Nanobody mutations against a plant UBA-domain protein

At the heart of this site is a glutamate, exposed on a target helix with a leucine and a second glutamate just after it. A binder has to satisfy negative charge and greasy surface side by side. The target is the nascent polypeptide-associated complex subunit alpha-like UBA domain-containing protein from land plants (Embryophyta), and the sequence shown may be only one domain of it.

Target sequence: MEGGGGGEEGMIESREDSKDLQQQSKALDKLTDHVEDRQLDSTRVQEAMASISAAKEADLNAMRLREKELAAVKINAAEVDIIAIELELDKKVAERTLREHKGDAVAAIRYLLR

The binder is a nanobody, which meets its target through three loops, CDR1, CDR2 and CDR3.

Starting binder sequence: EVQLVESGGGLVRAGGSLRLSCAASLRSPNIIILRAGWFRQDPGKEREFVAAIMILTGRTSYPDSVKGRFTISKDNARNAVYLQMNNLKPEDTAVYYCAVVTISSSRSGQIRYWGQGTQVTVSS

Co-folded model of the target and the binder:
Amino acid sequence: MEGGGGGEEGMIESREDSKDLQQQSKALDKLTDHVEDRQLDSTRVQEAMASISAAKEADLNAMRLREKELAAVKINAAEVDIIAIELELDKKVAERTLREHKGDAVAAIRYLLR
Amino acid sequence: EVQLVESGGGLVRAGGSLRLSCAASLRSPNIIILRAGWFRQDPGKEREFVAAIMILTGRTSYPDSVKGRFTISKDNARNAVYLQMNNLKPEDTAVYYCAVVTISSSRSGQIRYWGQGTQVTVSS
Repeated sequence: MEGGGGGEEGMIESREDSKDLQQQSKALDKLTDHVEDRQLDSTRVQEAMASISAAKEADLNAMRLREKELAAVKINAAEVDIIAIELELDKKVAERTLREHKGDAVAAIRYLLR
Repeated sequence: EVQLVESGGGLVRAGGSLRLSCAASLRSPNIIILRAGWFRQDPGKEREFVAAIMILTGRTSYPDSVKGRFTISKDNARNAVYLQMNNLKPEDTAVYYCAVVTISSSRSGQIRYWGQGTQVTVSS
């Protein structure tokens, strides 16, 4: 015959002798459940943060690869100057546009005029 | 690669007006005209700059001798450049030459082309 008593814990039900005390906390797991829940939530947060960080690193690496590819494009430095002067642009903008168009000054100019 | 044909010259009285045209024929779609201009030359004198236009921005330039009287303009659809000459004076009598500077995908750098000229004669 179990006697129920005022438990101190609403979810861990037993407090009195047959009713409740903790704690002990019961084997019934509720303390364990709470600890596991908090641990799982923290783990999920850390996994989400790691995923975000990995995605950011991949984006940075893709940008670095693109910049390396552009730097390898052969261009005529005089044509960079021509583009910058004729379109009244910063030389860096003219150079990048020329590289993005495989060193073709006509293609670069037409792109800039669109 | 580029041929220039001037027209619009002729005889006019002092104070009159003429409009010169320069039509450019591009042999390839891979050529862009960057600058165009007009120059003039009297017999026995050096060729004199008269007007220039930067095709891509529309900026113009003139020497003091013609500023306010001459206007250079362009028509990109026709690959044409014009020189409107107002309030003409006898000292404006000369052969007028059109010139363009181009850039091309097939050649590095800038290339200048000249027309054959058109006569302008201003009588008193």

Residues are numbered sequentially along each chain as shown. The central glutamate is the target's Glu86, followed by Leu87 and Glu88. Nearby are the target's Ile82, Val106 and Ile109, which are hydrophobic, and Arg110, which is positively charged. The structures and effects described here are plausible model predictions that no experiment has checked. Each trial changes the incumbent, meaning the best design so far, and a mutation is carried forward only if the variant replaces it.

Trial 1. Q: Give a verdict on P29W (CDR1) together with I103F (CDR3): tighter, looser, or same binding?

A: Looser, by prediction, so the incumbent stays. Trp29 keeps the backbone hydrogen bond that Pro29 makes to the target's Arg110. Phe103 still covers the target's Glu79, Ile82 and Ala105, as Ile103 does, and adds Val106. The losses are elsewhere: the binder's Ser105 and Ser108 give up hydrogen bonds to the target's Asp104 and Asn76, and Arg59 no longer packs against Glu88. Perhaps the larger aromatic rings shift the loops, but the two mutations cannot be separated.

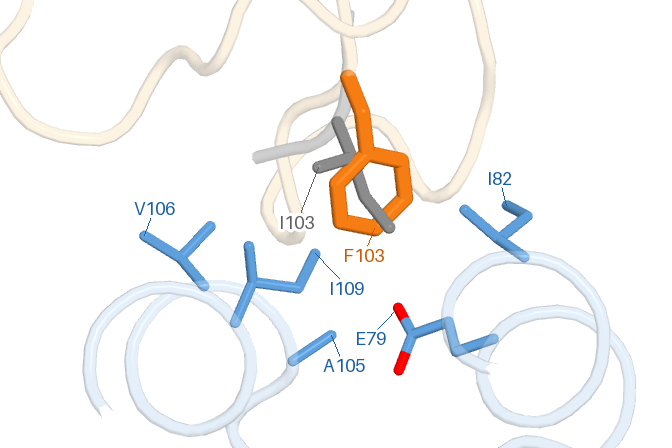
Close-up of I103F, with the old side chain in gray, the new one in orange and the target's Glu79, Ile82, Ala105, Val106 and Ile109 in blue. Only one of the repeated predictions is pictured each time, with dashes for its possible hydrogen bonds; the text goes by what most predictions agree on, which may be fewer bonds.

Trial 2. Q: I'm curious whether N30R (CDR1) with T57G (CDR2) leaves the target bound more firmly than the incumbent does. Does it?

A: No, the prediction is far less firmly, and neither mutation is kept. In the incumbent, Asn30 only grazes the target's Val106 and Arg110, while Thr57 packs against Leu87 and Glu88. The model finds no reliable placement for the variant, so there are no new contacts to compare. Two plausible contributors are a positive charge brought near the target's Arg110 and the loss of Thr57's side chain, since glycine has none. The trial does not say which matters more.

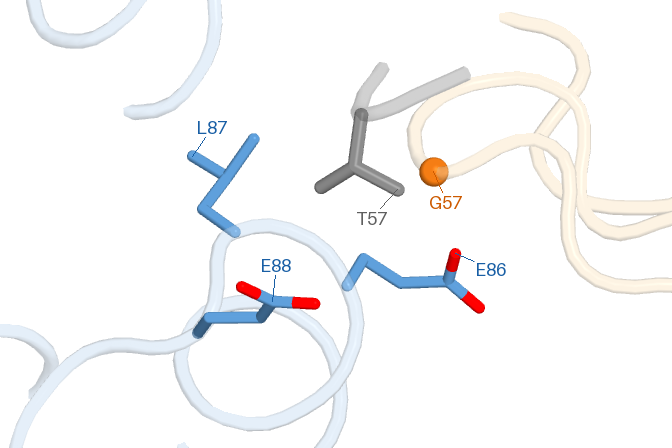
Close-up of T57G beside the target's Glu86, Leu87 and Glu88.

Trial 3. Q: What's the binding verdict on R59H (CDR2) with S104E (CDR3)?

A: Unfavorable: much weaker binding is predicted, and the incumbent stands. Arg59 forms a salt bridge with the target's Glu88 and also packs against it. Ser104 has only a slight contact with Val106. The variant's position on the target is too uncertain to show what replaces these. Histidine is shorter than arginine and mostly uncharged at neutral pH, so a weakened pairing with Glu88 is a reasonable inference, though S104E may share the blame.

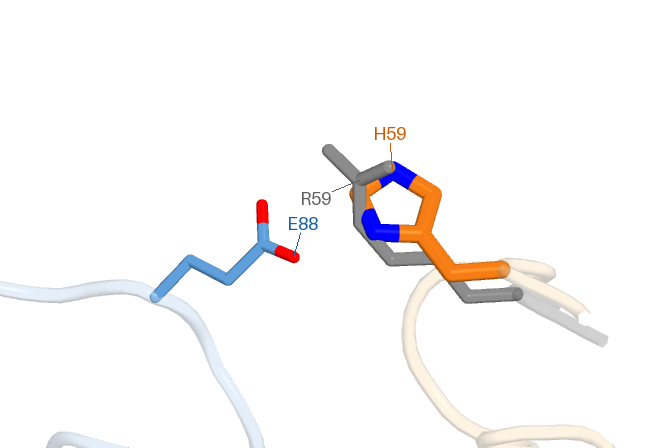
Close-up of R59H beside the target's Glu88.

Trial 4. Q: Answer with up, down, or flat: how does the M54K variant affect binding?

A: Flat, according to the model, and the incumbent keeps its methionine. Met54, in CDR2, packs against the target's Glu86. Lys54 touches Glu86 and its neighbor Ile85 only lightly. A lysine near a glutamate might be expected to form a salt bridge, but none appears here. The likely reading is that the opposite charge roughly offsets the lost packing.

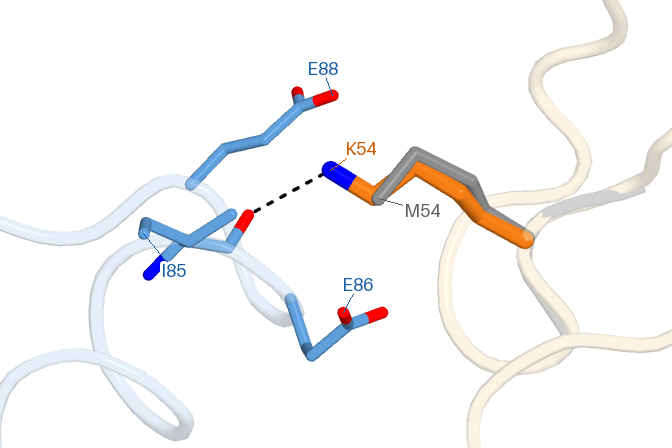
Close-up of M54K beside the target's Ile85, Glu86 and Glu88.

Trial 5. Q: Were the binder to carry L34V (CDR1) and G109S (CDR3), how would it fare against the target relative to the incumbent?

A: Likely much worse, so both mutations are dropped. Leu34 packs against the target's Glu86, and Gly109 lies at the edge of Glu79 with little contact. No dependable arrangement emerges for the variant. Valine is shorter than leucine and may not fill the same space, while serine adds a side chain where glycine has none. Either change could be responsible, or both.

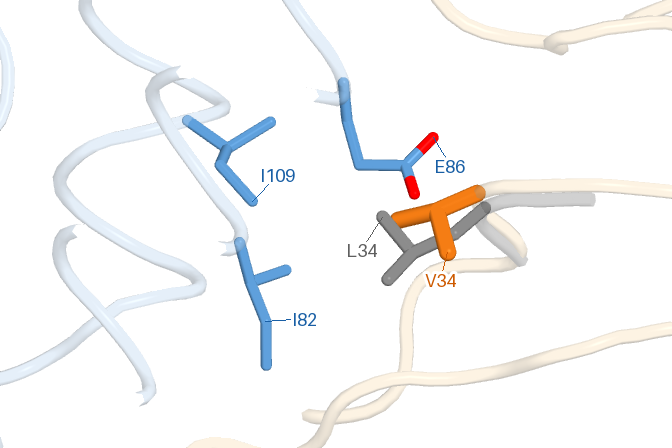
Close-up of L34V beside the target's Ile82, Glu86 and Ile109.

Trial 6. Q: Give a verdict on S105G, in CDR3: tighter, looser, or same binding?

A: Looser, the model predicts, and the incumbent remains. Ser105 makes a hydrogen bond to the target's Asp104. Gly105 has no side chain to offer, and it merely brushes Val106. Other contacts go too: Ser108 loses its hydrogen bond to Asn76, Ile103 its packing on Ala105, and Arg59 its packing on Glu88. The binder's Leu56 gains contact with the target's Leu113, which evidently does not compensate. The lost hydrogen bond is the simplest explanation, as this mutation was made alone.

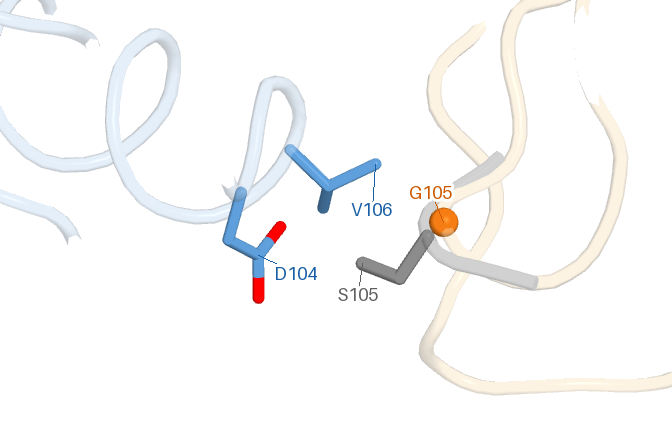
Close-up of S105G beside the target's Asp104 and Val106.

Trial 7. Q: I'd appreciate your insight: does R35K, in CDR1, leave the target bound more firmly than the incumbent does?

A: No, less firmly, on the model's reckoning, and Arg35 is retained. Both residues form a salt bridge with the target's Glu86, and Lys35 even packs against it. Around it, though, the binder's Met54 loses its packing on Glu86 and Thr57 its packing on Leu87. Positive charge alone therefore seems insufficient at this position. Arginine's larger charged group may hold the surroundings together better, but that is an inference.

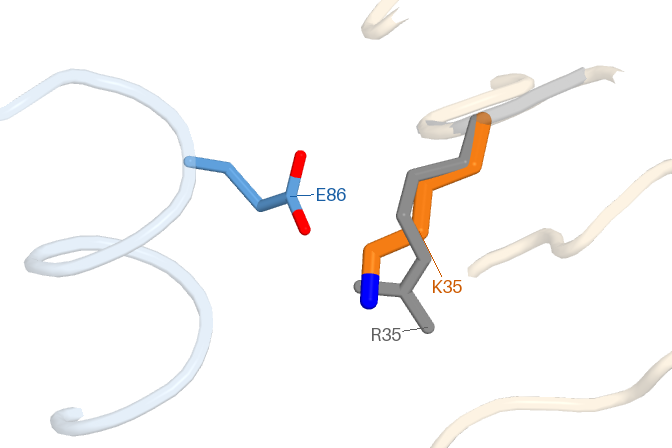
Close-up of R35K beside the target's Glu86.

Trial 8. Q: What's the binding verdict on P29D (CDR1) with Q110E (CDR3)?

A: Favorable: stronger binding is predicted, and the pair becomes the new incumbent. Asp29 preserves the backbone hydrogen bond to the target's Arg110. Glu110 packs on Ile82 as Gln110 did, but now sits close to Glu86, a like charge that should be mildly unfavorable. The binder's Ile32 and Thr57 also lose contacts with Arg110 and Leu87. The contact list thus does not explain the gain. A negative charge near Arg110 may help, yet this trial does not separate the two mutations.

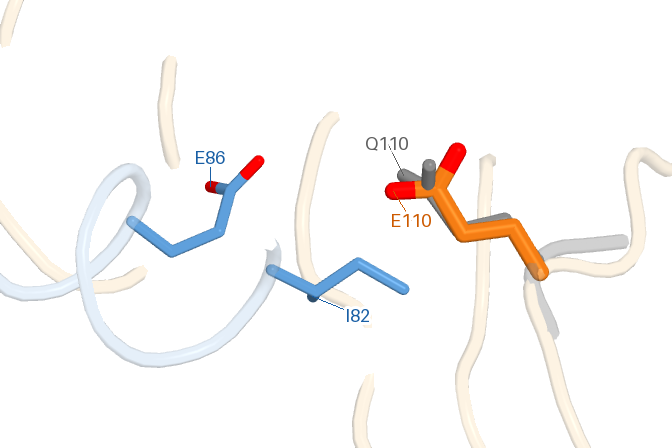
Close-up of Q110E beside the target's Ile82 and Glu86.

Trial 9. Q: Answer with up, down, or flat: how does the variant with I31L and L34E, both in CDR1, affect binding?

A: Down, and steeply, in the prediction, so the incumbent is unchanged. Ile31 makes only a glancing contact with the target's Arg110, whereas Leu34 packs against Glu86. The model cannot place the variant with confidence. Glu34 would put a negative charge where leucine meets the target's own glutamate, so repulsion is a fair suspicion. I31L is a gentler change, but its share is unknown.

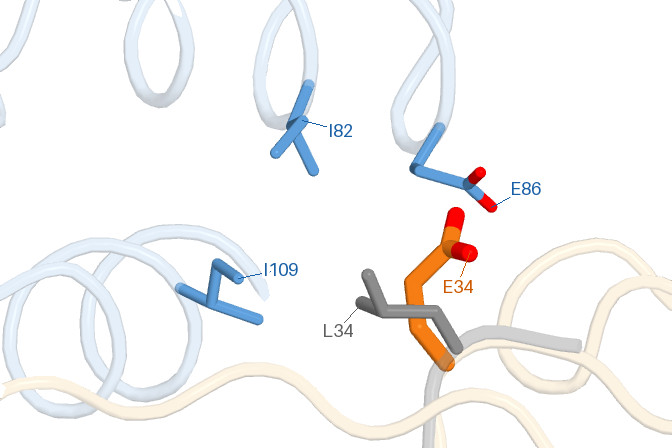
Close-up of L34E, laid onto the earlier design's pose, with the target's Ile82, Glu86 and Ile109.

Trial 10. Q: Were the binder to carry I32E (CDR1) and G109N (CDR3), how would it fare against the target relative to the incumbent?

A: Likely far worse, and neither mutation is carried forward. Ile32 packs against the target's Val106 and Ile109, a hydrophobic patch. Gly109 now makes a backbone hydrogen bond to Glu79. With the variant, the model loses any clear view of how the partners meet. A charged glutamate is poorly suited to a greasy surface, which probably counts against I32E, though G109N could also disturb its loop.

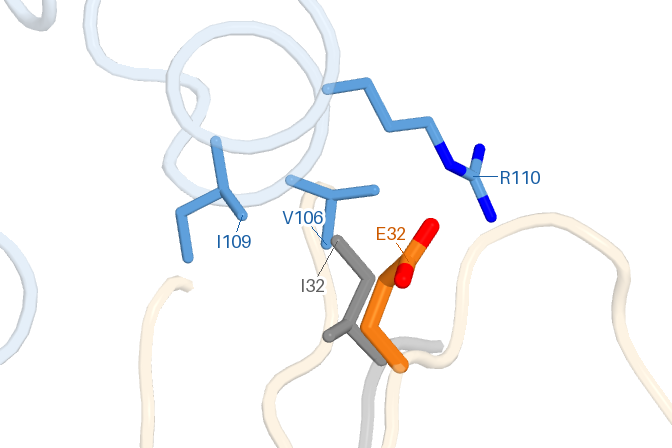
Close-up of I32E, laid onto the earlier design's pose, with the target's Val106, Ile109 and Arg110.

Trial 11. Q: Give a verdict on S105E, in CDR3: tighter, looser, or same binding?

A: Much looser, by prediction, and Ser105 stays. The serine's hydrogen bond to the target's Asp104 disappears. Glu105 packs against Asp104 instead, bringing two negative charges together. Repulsion between them is the likely reason, and with a single mutation nothing else was changed. The position now has two failed replacements, one that removes the side chain and one that makes it acidic.

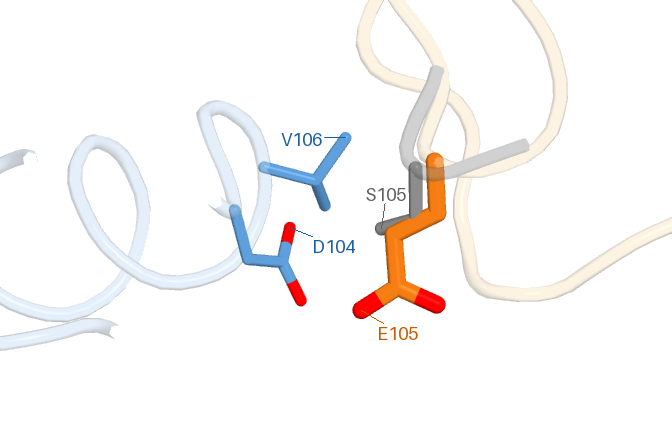
Close-up of S105E beside the target's Asp104 and Val106.

Trial 12. Q: I'm curious whether L56M (CDR2) with E110L (CDR3) leaves the target bound more firmly than the incumbent does. Does it?

A: No, far less firmly, the model suggests, and the incumbent holds. Met56 keeps the packing on the target's Leu87 and reaches Leu113 as well. Leu110 still packs on Ile82 and removes the like charge near Glu86. The binder's Ser105 also gains contact with Val106, but Gly109 loses its backbone hydrogen bond to Glu79. That one loss hardly accounts for so large a drop, and the contacts do not show which mutation is to blame.

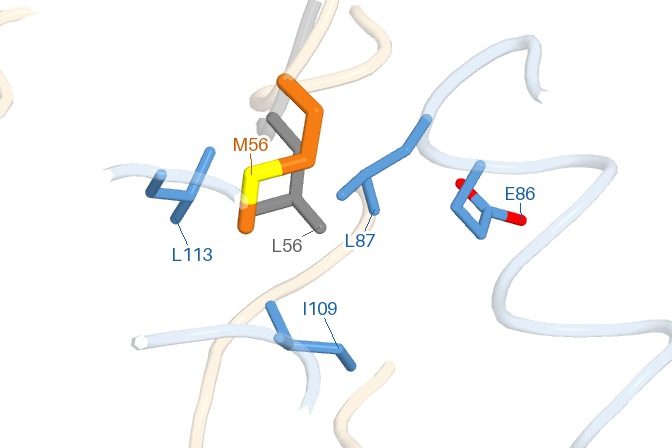
Close-up of L56M beside the target's Glu86, Leu87, Ile109 and Leu113.

Trial 13. Q: What's the binding verdict on M54K, in CDR2, now tested on the newer incumbent?

A: Indifferent: no real change is expected, and methionine is kept. In this incumbent Met54 makes only light contact with the target's Glu86. Lys54 is similar, touching Ile85 and Glu86 lightly, again with no salt bridge. The result matches the earlier test of the same mutation in a different background. It suggests that this position tolerates either a hydrophobic or a positively charged side chain.

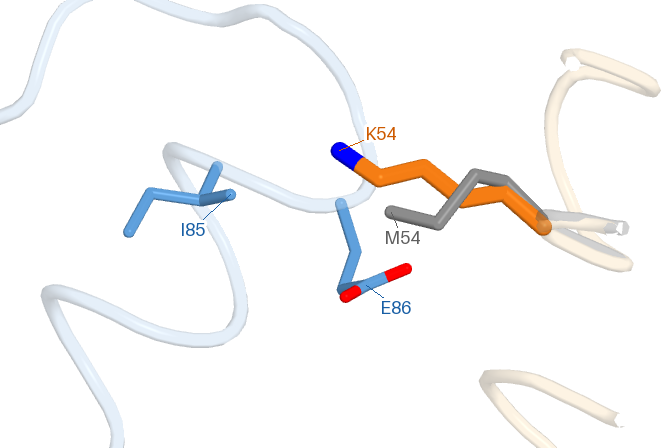
Close-up of M54K beside the target's Ile85 and Glu86.

Trial 14. Q: Answer with up, down, or flat: how does the variant with D29E and I32V, both in CDR1, affect binding?

A: Down, the model predicts, so Asp29 and Ile32 remain. Glu29 retains both the negative charge and the backbone hydrogen bond to the target's Arg110. Val32 still packs on Val106 but loses Ile109. Valine is smaller than isoleucine, so reduced hydrophobic cover is the more visible cause. The longer acid at position 29 may contribute as well.

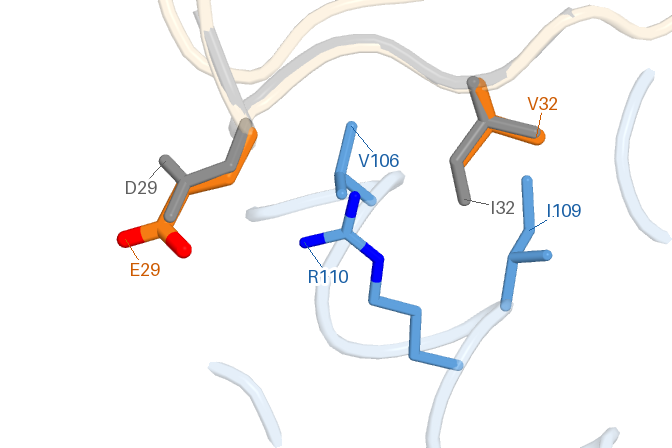
Close-up of D29E and I32V beside the target's Val106, Ile109 and Arg110.

Trial 15. Q: Were the binder to carry N30D and I32D, both in CDR1, how would it fare against the target relative to the incumbent?

A: Likely far worse, and both are set aside. Asn30 lightly touches the target's Val106 and Arg110, and Ile32 packs on Val106 and Ile109. No trustworthy fit comes out for the variant. Asp32 would set a short, charged side chain against hydrophobic residues, which is a probable handicap. The effect of N30D cannot be judged from this pair.

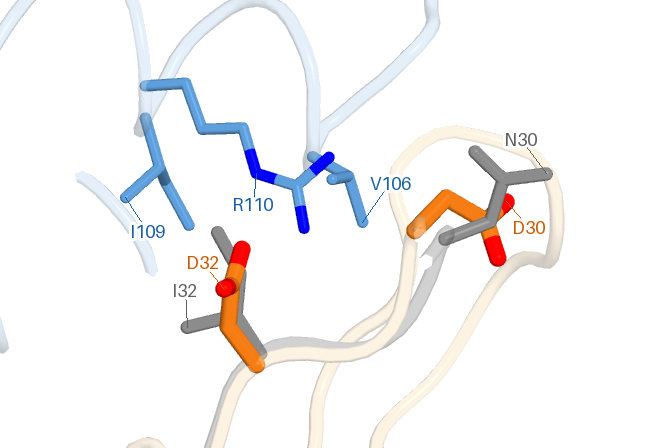
Close-up of N30D and I32D, laid onto the earlier design's pose, with the target's Val106, Ile109 and Arg110.

Trial 16. Q: Give a verdict on T57V, in CDR2: tighter, looser, or same binding?

A: Tighter, in the model's view, and the variant becomes the new incumbent. Thr57 packs only on the target's Glu88 in the design being replaced. Val57 packs on both Glu88 and Leu87. The two side chains are nearly the same size, but valine has a methyl group in place of threonine's hydroxyl. The added hydrophobic contact with Leu87 is a likely source of the gain, and no other mutation confuses the comparison.

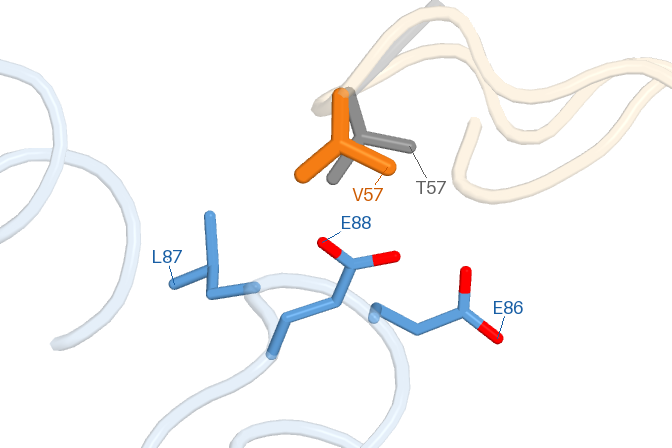
Close-up of T57V beside the target's Glu86, Leu87 and Glu88.

Trial 17. Q: I'd appreciate your insight: does L56I, in CDR2, leave the target bound more firmly than the incumbent does?

A: No, just as firmly, as far as the model can tell, and Leu56 is kept. Ile56 packs on the target's Leu87, as leucine does, and adds Leu113. The binder's Ser105 also picks up contact with Val106. These extra contacts bring no predicted benefit. Leucine and isoleucine are equally hydrophobic in broad terms and the same size, which fits an even result.

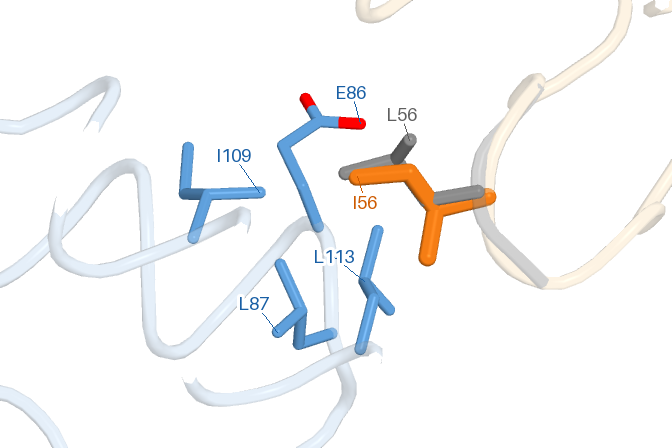
Close-up of L56I beside the target's Glu86, Leu87, Ile109 and Leu113.

Trial 18. Q: What's the binding verdict on I32M (CDR1) with V57K (CDR2)?

A: Unfavorable: weaker binding is predicted, and the incumbent stays. Met32 covers the target's Val106 and Ile109 and adds Arg110. Lys57 still packs on Leu87 and Glu88, but forms no salt bridge with that glutamate. The binder's Arg35 loses its packing on Glu86. Replacing valine with a charged side chain beside Leu87 may cost something, as may the more flexible methionine, and the pair leaves their shares open.

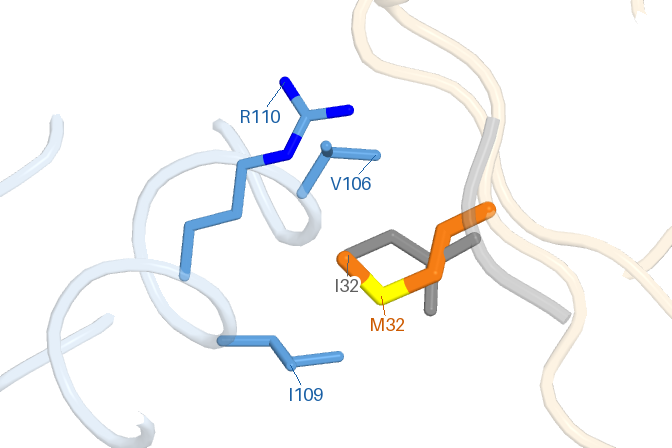
Close-up of I32M beside the target's Val106, Ile109 and Arg110.

Trial 19. Q: Answer with up, down, or flat: how does the V57Y variant affect binding?

A: Down, and sharply so, by prediction; Val57 stays. On paper Tyr57 looks well placed. It keeps the packing on the target's Leu87 and Glu88, and its side chain adds a hydrogen bond to the backbone of Leu87. The one listed loss is Arg35's packing on Glu86, which seems too little to explain the size of the drop. Tyrosine is much bulkier than valine, so crowding is possible, but the contacts do not prove it.

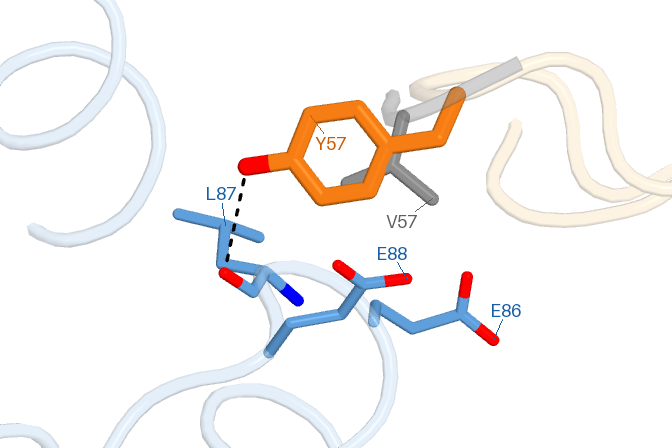
Close-up of V57Y beside the target's Glu86, Leu87 and Glu88.

The best design overall carries P29D, Q110E and T57V. It is predicted to bind far better than the starting binder, with moderate confidence in the modelled interface.

Final binder sequence: EVQLVESGGGLVRAGGSLRLSCAASLRSDNIIILRAGWFRQDPGKEREFVAAIMILVGRTSYPDSVKGRFTISKDNARNAVYLQMNNLKPEDTAVYYCAVVTISSSRSGEIRYWGQGTQVTVSS

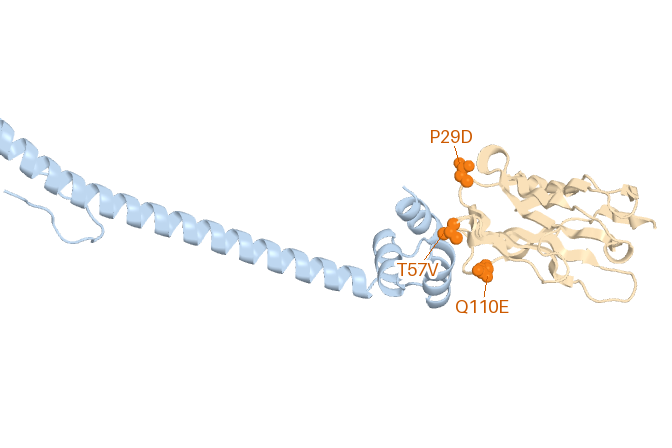
The whole final complex, with the target in pale blue, the binder in pale orange and the side chains that differ from the start shown as orange spheres.

Q: What does this target want from a binder?

A: The predictions favor matching each loop to its patch. In CDR1, position 32 calls for an uncharged, hydrophobic side chain against the target's Val106 and Ile109. Isoleucine outlasts every alternative, though each was tested with a partner. Arginine suits position 35, facing Glu86, better than lysine does. Leucine is the safer choice at 34, again with partners clouding the evidence.

In CDR2, position 57 favors a compact hydrophobic residue, valine, beside Leu87 and Glu88; tyrosine does badly alone, and glycine and lysine do badly in pairs. Position 56 accepts leucine or isoleucine, and 54 accepts methionine or lysine. Arg59 is worth keeping for its salt bridge with Glu88.

In CDR3, a small polar serine at 105 suits Asp104, while glycine and especially glutamate do not. Gly109 is best left alone, since both replacements came in failing pairs. Asp29 and Glu110 are favored together, without proof that each helps. Above all, the predictions favor avoiding acids against the hydrophobic patch or beside Asp104, and they show that an extra contact does not guarantee a better predicted result.